The target was a DUF2188 domain-containing protein from Modestobacter: MAERHDIHVVPHDHEGWLVRRENQDEPIGNYATQAEAEEAGRTIAKEEKVELFVHSHTGQIRDRSTYGHDPRNIPG

The starting antibody Fv, with its heavy (H:) and light (L:) chains each numbered sequentially, was: VH: EVQLVESGGGLVKPGGSLKLSCTASGFTFSLYPMSWVRQTPEKRLEWVAFINPVGSDKYYPDTVKGRFTISRDNAENTLYLQMSSLKSEDTAIYYCAREDLSAFKYWGLGTTLTVSS VL: DIQMTQSPSSLSASLGGRVTITCKASQDNFLNFAWYQHKPGKGPRLLIHYVERLQPGIPSRFSGSGSGRDYSFSISNLEPEDVATYYCLQHDDLFSFGAGTKLELK

Predicted structure:
């Protein structure tokens, strides 16, 4: 199974938010607000069909959104 | 690639002070929150300090609050733990740990503090 | 603060066997839950985060499960390198580790 790079929106400080891929050190972007980071992260997660995790100001996961599975499989 | 190297441990008398250092390499240090975690002689793991990436927010458990201070120098890729008013129950191996996406993924090998008369 | 009650404190099991370790939290937790392996002279090794997600390179014979306050960790097909102390961690409210479980082989 190919390695999955789920998207995380994490605090950097009180004024900044990072969008990061799981298992990668370099962030995708740095944003001034959580809302901006979430929108950017959501766009990436939808494009790459992976999950989006949103963390609180203190670093705890508080939201999980799934874009990586399409249940419209056609049998047979 | 990611390396965390602790130093500064030693033998200290009760009531004394000691400063631990942790040098980080292999990642952009200033982008990550960091913590100190200790292992007691009874083999318990205890978190003792947290600092956010820019160093503006710090958290401690009640057991060390007011006695321990975490700090960081992002230009030198170094994390610190200043300990004062040391007690025998502070005897432990102290680990530097990088918090990564709600878990401590990278750890050093630890540095030992012994607080003894 | 969230208190973690980890059981049992020690285990003795046979090669090829299966063991299960549990942690009970004093408050509900979401996904902020992890399991660690610790051997003397080394830093703890993250095995599982987000309750059940294995870290890259960790064998599938390790598994985690749980929700709310009740969490379990299992090792199947025990091997000699599994001799270690195992800890749970919650990070839903600051950080709390379980007291640890020392695993020995018969």
């Amino acid at each position: 199974m190919a390695e999955r790079h789920d998207i995380h929106v994490v605090p950097h400080d009180h004024e900044g938010w990072l969008v990061r891929r799981e298992n990668q050190d370099e962030p995708i972007g740095n944003y001034a607000t959580q809302a901006e980071a979430e929108e950017a992260g959501r766009t990436i997660a939808k494009e790459e069909k992976v999950e989006l995790f949103v963390h609180s100001h203190t670093g705890q996961i508080r939201d999980r959104s799934t874009y990586g599975h399409d249940p419209r499989n056609i049998p047979g | 690639e990611v390396q965390l190297v602790e130093s500064g441990g030693g033998l200290v008398k009760p009531g004394g002070s000691l400063k631990l250092s942790c040098t980080a390499s292999g990642f952009t240090f200033s982008l990550y929150p960091m913590s100190w975690v200790r292992q007691t002689p009874e083999k318990r793991l205890e978190w003792v300090a947290f600092i956010n990436p820019v160093g503006s927010d710090k958290y401690y458990p009640d057991t060390v609050k007011g006695r321990f201070t975490i700090s960081r120098d992002n230009a030198e890729n170094t994390l610190y733990l200043q300990m004062s008013s040391l007690k025998s129950e502070d005897t432990a191996i102290y680990y530097c740990a990088r918090e990564d996406l709600s878990a401590f993924k990278y750890w050093g090998l630890g540095t030992t503090l012994t607080v003894s008369s | 603060d969230i208190q973690m009650t980890q059981s049992p404190s020690s285990l003795s099991a046979s090669l090829g066997g299966r063991v299960t370790i549990t942690c009970k939290a004093s408050q509900d937790n979401f996904l902020n839950f992890a399991w660690y392996q610790h051997k003397p002279g080394k830093g703890p090794r993250l095995l599982i985060h987000y309750v059940e997600r294995l870290q890259p390179g960790i064998p599938s014979r390790f598994s985690g499960s749980g929700s709310g306050r009740d969490y379990s960790f299992s090792i199947s097909n025990l091997e000699p390198e599994d001799v270690a102390t195992y800890y749970c961690l919650q990070h839903d409210d600051l950080f709390s580790f379980g007291a640890g479980t020392k695993l020995e082989l018969k």

All structures and binding changes described here were computed by prediction, and none was measured at the bench.

In round 1, introducing H:G26H + H:P53H + H:L101Y greatly lowered predicted affinity. In CDR-H3, H:Leu101 had rested against the target's His8, Arg20 and Glu22 (unprefixed residues are always the target's). H:Pro53 had only grazed His12, and H:Gly26 had no stable partner. The variant could not be placed reliably, so any of the larger side chains might have been responsible. The starting design remained the template, the best so far and the basis for the next round.

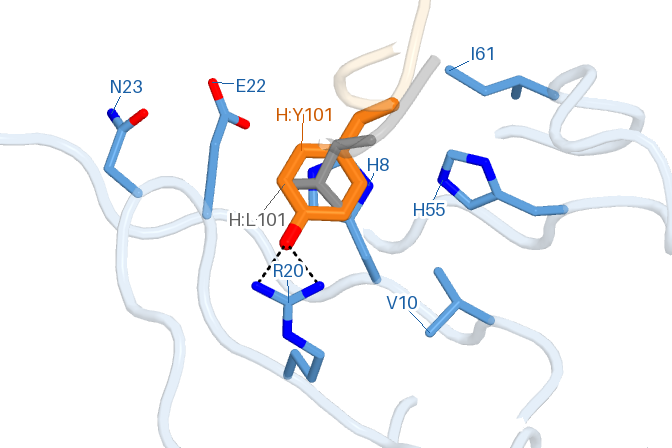
H:L101Y near target His8, Arg20 and Glu22, with the old side chain gray, the new one orange and target residues blue. Only one of the repeated predictions is pictured each time, with dashes for its possible hydrogen bonds; a bond that most other predictions lack is treated as absent in the text.

In round 2, the predicted affinity conferred by H:G26N + L:N32T + L:D92E trailed that of the template. L:Thr32 kept the hydrogen bond that L:Asn32 had made to the Ile61 backbone but lost its packing against Gln60 and Ile61. L:Glu92 gave up the aspartate's salt bridge and backbone hydrogen bond with Arg62, suggesting that the same charge on a longer side chain fitted less well. H:Asn26 stayed out of contact.

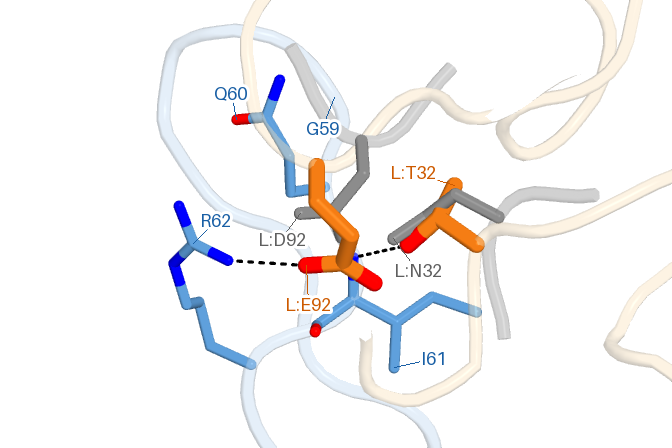
L:N32T and L:D92E beside target Gln60, Ile61 and Arg62.

In round 3, the H:S30I + H:D57N + L:F30I variant was impaired in predicted binding. H:Asn57 lost the aspartate's hydrogen bond and packing with His14, while H:Ile30, like the serine, merely brushed His12. In CDR-L1, L:Phe30 had lain against Ile61 and Arg62. The shorter isoleucine reached neither, and neighboring L:Leu31 also disengaged, so the aromatic ring may have helped seat the loop.

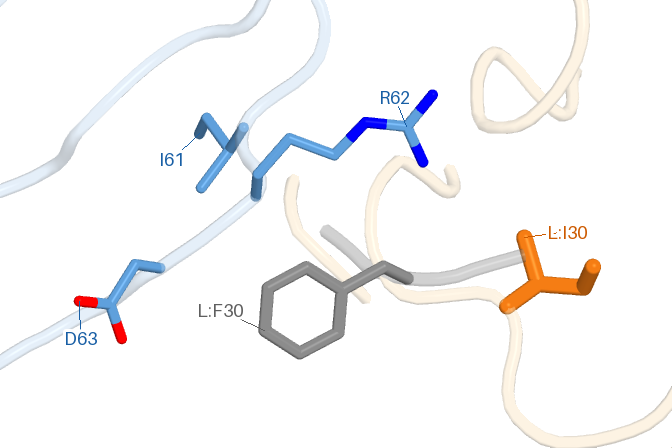
L:F30I beside target Ile61, Arg62 and Asp63.

Round 4 brought H:S102R + L:R53P, and modelled binding worsened. H:Ser102 had sat against Ile61, whereas the much longer arginine lay against Gly59. L:Pro53 lost the salt bridges from L:Arg53 to Asp6, Glu22 and Glu51, although an unfavorable approach to Arg64 went too. The cost could have come from those lost charge pairs, proline's constraint on CDR-L2 or the bulkier CDR-H3.

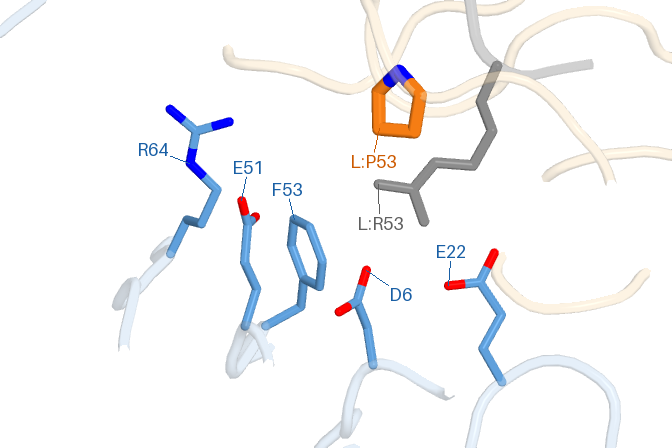
L:R53P near target Asp6, Glu22, Glu51 and Arg64.

In round 5, introducing H:Y32E + H:P33M into CDR-H1 greatly raised predicted affinity. H:Tyr32 had packed and hydrogen-bonded with Arg20 and Asp25. The glutamate instead formed a salt bridge with Arg20, despite sitting near the like-charged Asp25. H:Pro33 had made no lasting contact, but the long, flexible methionine reached Thr58 and Gly59 in a target loop. H:Phe50 also settled against Thr58, and H:Thr28 hydrogen-bonded to Asp25. Either the charge pairing or the added packing could explain the gain, and the variant became the template.

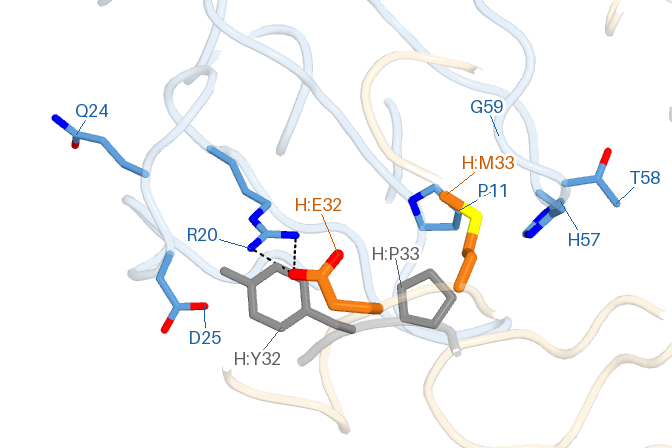
H:Y32E and H:P33M with target Arg20, Asp25, Thr58 and Gly59.

In round 6, the predicted affinity conferred by L:L31Y + L:N32S fell far short of the template's. L:Leu31 had no persistent contact in this template, and tyrosine added packing against Ile61, Arg62 and Arg64. However, L:Ser32 only skimmed Ile61, losing the asparagine's packing and backbone hydrogen bond. That loss plausibly outweighed anything the new ring supplied.

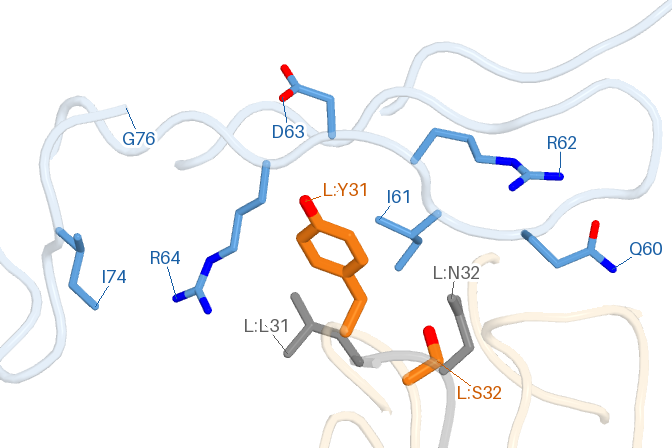
L:L31Y and L:N32S beside target Gln60, Ile61, Arg62 and Arg64.

In round 7, the H:M33A + H:D57E + H:E99Q variant was severely impaired in modelled binding. Alanine was too short to keep the methionine's contacts with Thr58 and Gly59, and H:Phe50 also left Thr58. H:Glu57 hydrogen-bonded to His57 instead of His14, while H:Gln99 remained as peripheral as the glutamate. The result was consistent with a need to cover Thr58 and Gly59, though the loss of His14 could also have mattered.

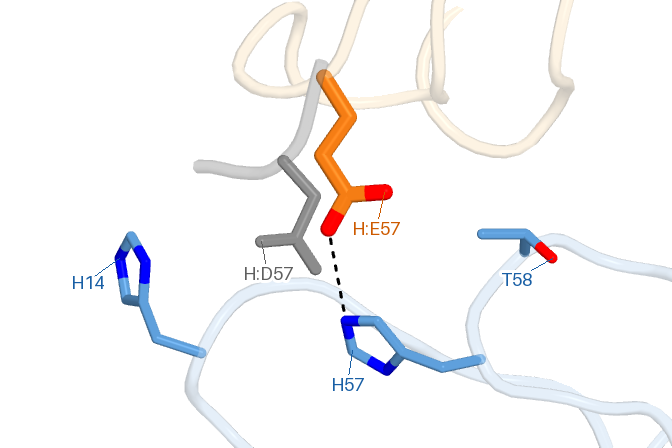
H:D57E among target His14, His57 and Thr58.

With H:V54I + L:N32E in round 8, predicted binding worsened sharply. No dependable complex emerged, leaving only the old contacts to reason from. H:Val54 had fitted against His12 and Asp13, where isoleucine added bulk. Glutamate at L:32 lacked asparagine's amide hydrogens and so could not donate a side-chain hydrogen bond to the Ile61 backbone.

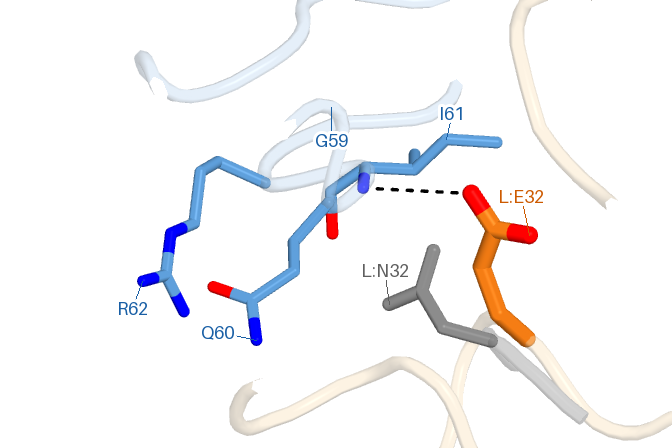
L:N32E next to target Gly59, Gln60, Ile61 and Arg62.

In round 9, introducing H:L31Q + H:E99D greatly lowered expected affinity, and the binding geometry became uncertain. H:Leu31 had leaned on Pro27, a nonpolar contact probably less suited to glutamine. H:Glu99 had only skirted Thr58, Gly59 and Gln60. These modest contacts did not readily explain so large a decline.

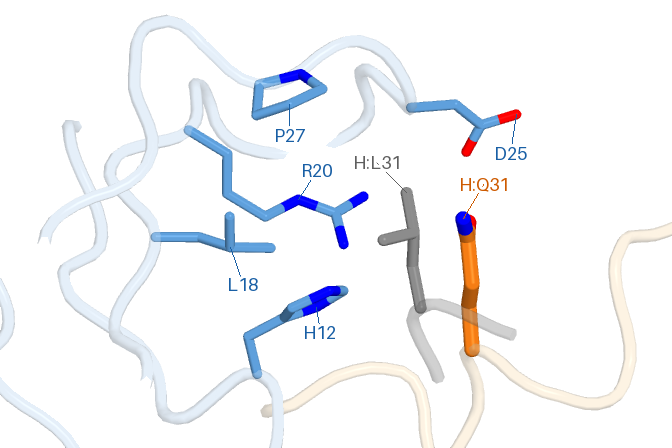
H:L31Q near target Arg20, Asp25 and Pro27.

In round 10, the predicted affinity conferred by H:L101W + H:K105F + L:N32K lay far below the template's, with no trustworthy placement on the target. H:Leu101 had contacted Glu22, and tryptophan demanded much more room. Phenylalanine could not reproduce the hydrogen bond from H:Lys105 to Asn23, and lysine put a long, charged side chain where L:Asn32 had met Gln60 and Ile61. Their separate effects could not be distinguished.

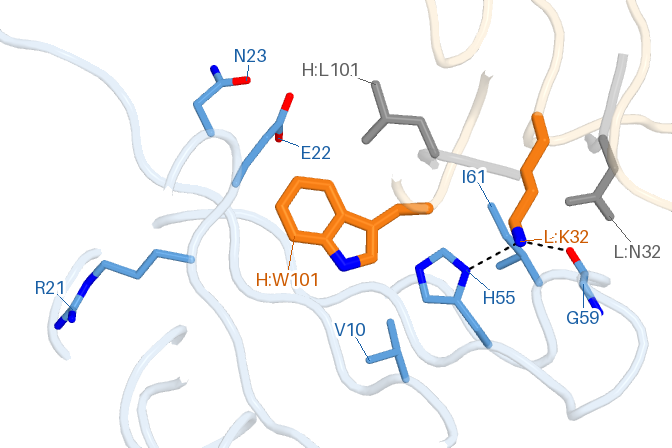
H:L101W and L:N32K with target Glu22, Asn23, His55 and Ile61.

In round 11, the H:P53L + L:N32Y + L:R53V variant was heavily impaired in predicted binding and had no convincing bound arrangement. It replaced the proline resting on His12 and the arginine that paired with Asp6 and lay against Phe53. It also put a large ring in place of L:Asn32, possibly crowding the Gln60–Ile61 loop. Every replacement of that asparagine had accompanied a decline, although always alongside other changes.

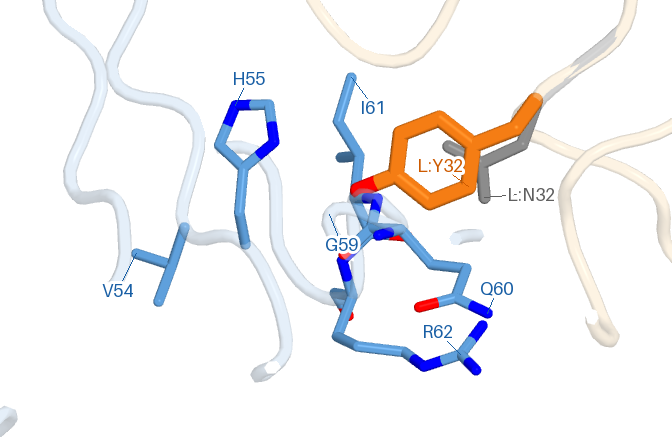
L:N32Y, overlaid on the template's pose, with target Gly59, Gln60, Ile61 and Arg62.

Round 12 brought H:V54T + H:L101F + L:H91N, and modelled binding improved. Threonine resembles valine in shape but carries a hydroxyl. H:Thr54 kept the packing against His12 and Asp13, hydrogen-bonded to Asp13 and formed a backbone-to-backbone bond with His12. H:Phe101 met Glu22, as leucine had. L:Asn91 still packed against Gln60 and now hydrogen-bonded to it, replacing the histidine's bond to the Thr58 backbone. L:Phe30 also gained contact with Arg62 and Asp63. Better polar matching may have contributed, and all these changes entered the template.

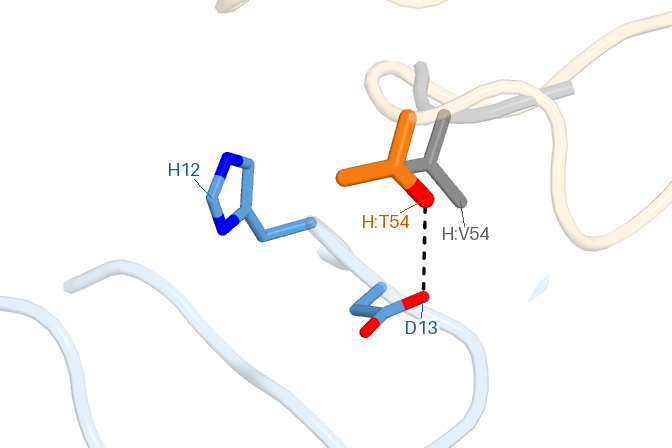
H:V54T beside target His12 and Asp13.

In round 13, introducing H:L31V + H:T54S + H:F101L steeply lowered predicted affinity. H:Val31 no longer reached Pro27. H:Ser54, lacking threonine's methyl group, lost its hold on His12 and Asp13 and only grazed His14. The salt bridge from H:Glu32 to Arg20 also disappeared, though H:Asp100 gained one. Restored H:Leu101 touched His8, Arg20, Glu22 and His55, a wider spread than the phenylalanine's, showing that more contacts at one position did not guarantee a better prediction.

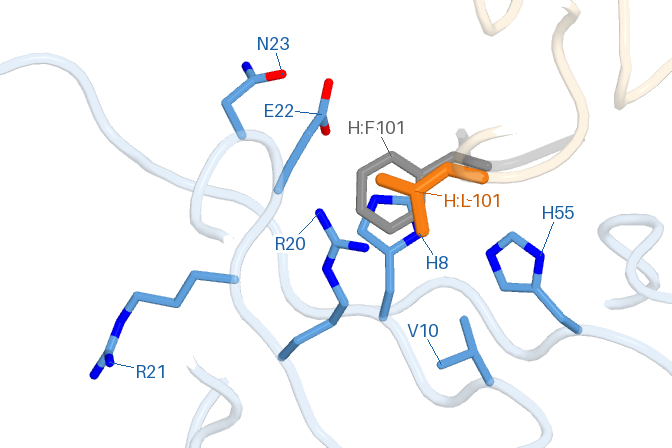
H:F101L among target His8, Arg20, Glu22 and His55.

In round 14, the predicted affinity conferred by H:N52L + H:Y59N + L:R53G exceeded the template's. H:Asn52 had hovered at the edge of the His12–His14 loop, whereas leucine packed against Pro11 and Asp13, and nearby H:Ser56 engaged Asp13 and His14. H:Asn59 gave up the tyrosine's contact with Thr58. L:Gly53 shed the salt bridges to Asp6 and Glu51 along with the likely repulsion from Arg64, while L:Tyr50 gained a hydrogen bond to Glu22. The arginine was therefore dispensable in this setting, perhaps because CDR-H2 fitted more closely. This variant became the template.

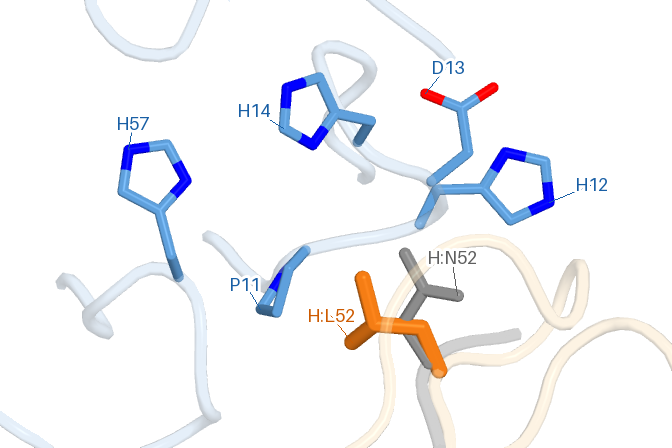
H:N52L beside target Pro11, His12, Asp13 and His14.

In round 15, the H:F50M + H:S56R + L:Y50H variant was impaired in computed binding. H:Met50 kept little of the phenylalanine's contact with Thr58. H:Arg56 formed a salt bridge with Glu15 but abandoned the serine's packing on Asp13 and His14 and its bond to the His14 backbone. H:Leu52 and H:Thr54 also lost contacts along that stretch. The smaller L:His50 retained Ile61 but lost His8 and Glu22. The new charge pair apparently did not compensate for the looser fit.

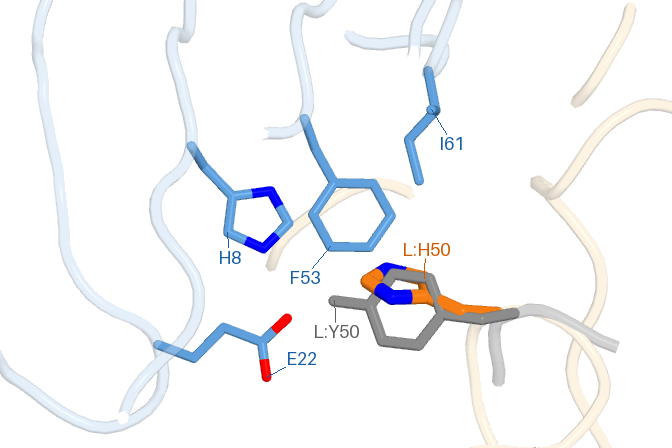
L:Y50H with target His8, Glu22, Phe53 and Ile61.

With H:T54Y + L:Y50S + L:D92W in round 16, predicted binding worsened greatly, and no reliable complex was obtained. Tyrosine may have been too large where H:Thr54 had nestled against His12 and Asp13. Serine removed the ring with which L:Tyr50 had spanned His8, Glu22 and Ile61, and tryptophan added bulk where the L:Asp92 backbone had bonded to Arg62.

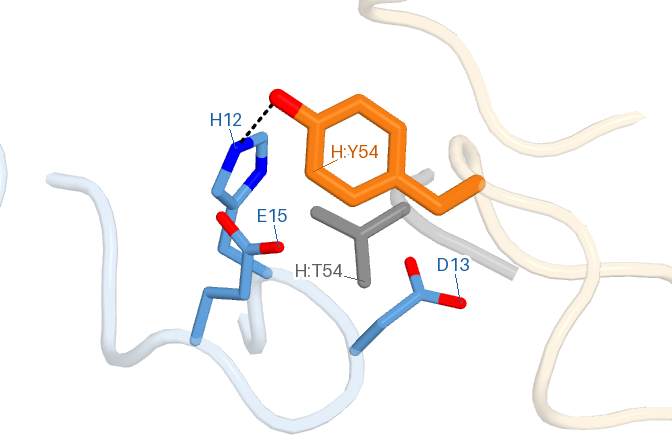
H:T54Y near target His12, Asp13 and Glu15.

The best design overall came from round 14. It carried H:Y32E + H:P33M + H:N52L + H:V54T + H:Y59N + H:L101F + L:R53G + L:H91N, gave a confidently modelled interface and was predicted to bind far better than the starting antibody.

Its sequence was: VH: EVQLVESGGGLVKPGGSLKLSCTASGFTFSLEMMSWVRQTPEKRLEWVAFILPTGSDKNYPDTVKGRFTISRDNAENTLYLQMSSLKSEDTAIYYCAREDFSAFKYWGLGTTLTVSS VL: DIQMTQSPSSLSASLGGRVTITCKASQDNFLNFAWYQHKPGKGPRLLIHYVEGLQPGIPSRFSGSGSGRDYSFSISNLEPEDVATYYCLQNDDLFSFGAGTKLELK

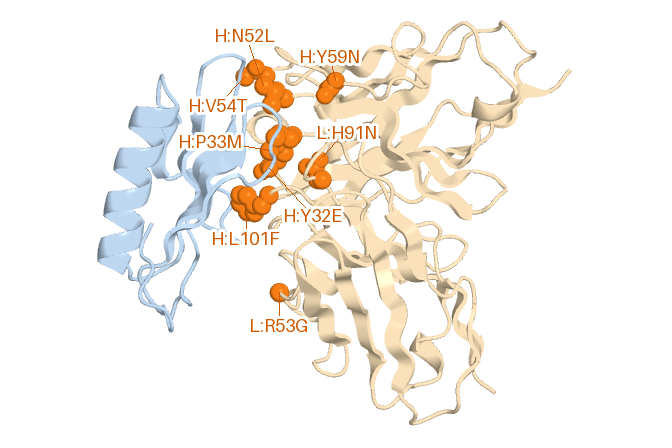
The whole final complex, with the target pale blue, the binder pale orange and side chains that differ from the start as orange spheres.

Because changes always came in groups, the predictions supported combinations more firmly than individual residues. Along the target's Pro11–His14 stretch, they favored a close-fitting CDR-H2: nonpolar H:Leu52 and H:Pro53, compact polar H:Thr54 and H:Ser56, and H:Asp57 for hydrogen bonding to His14. Arg20 suited an acidic partner at H:32, and Pro27 a leucine at H:31. Hydrophobic H:Met33 covered Pro11 and Gly59, H:Phe50 covered Thr58, and H:Phe101 lay across His8, Val10, Glu22 and His55.

Around Gln60–Arg64, the predictions favored aromatic rings at L:30 and L:50, leucine at L:31 and a small H:Ser102, all resting on Ile61. Short polar residues supplied the hydrogen bonds, L:Asn32 to the Ile61 backbone, L:Asn91 to Gln60 and L:Asp92, through its own backbone, to Arg62. The predictions disfavored combinations that replaced L:Asn32, shrank the side chains at H:33, L:30 or L:50, enlarged H:53 or H:54, or put tyrosine or tryptophan at H:101. Trading close packing and backbone hydrogen bonds for a peripheral salt bridge was also something to avoid.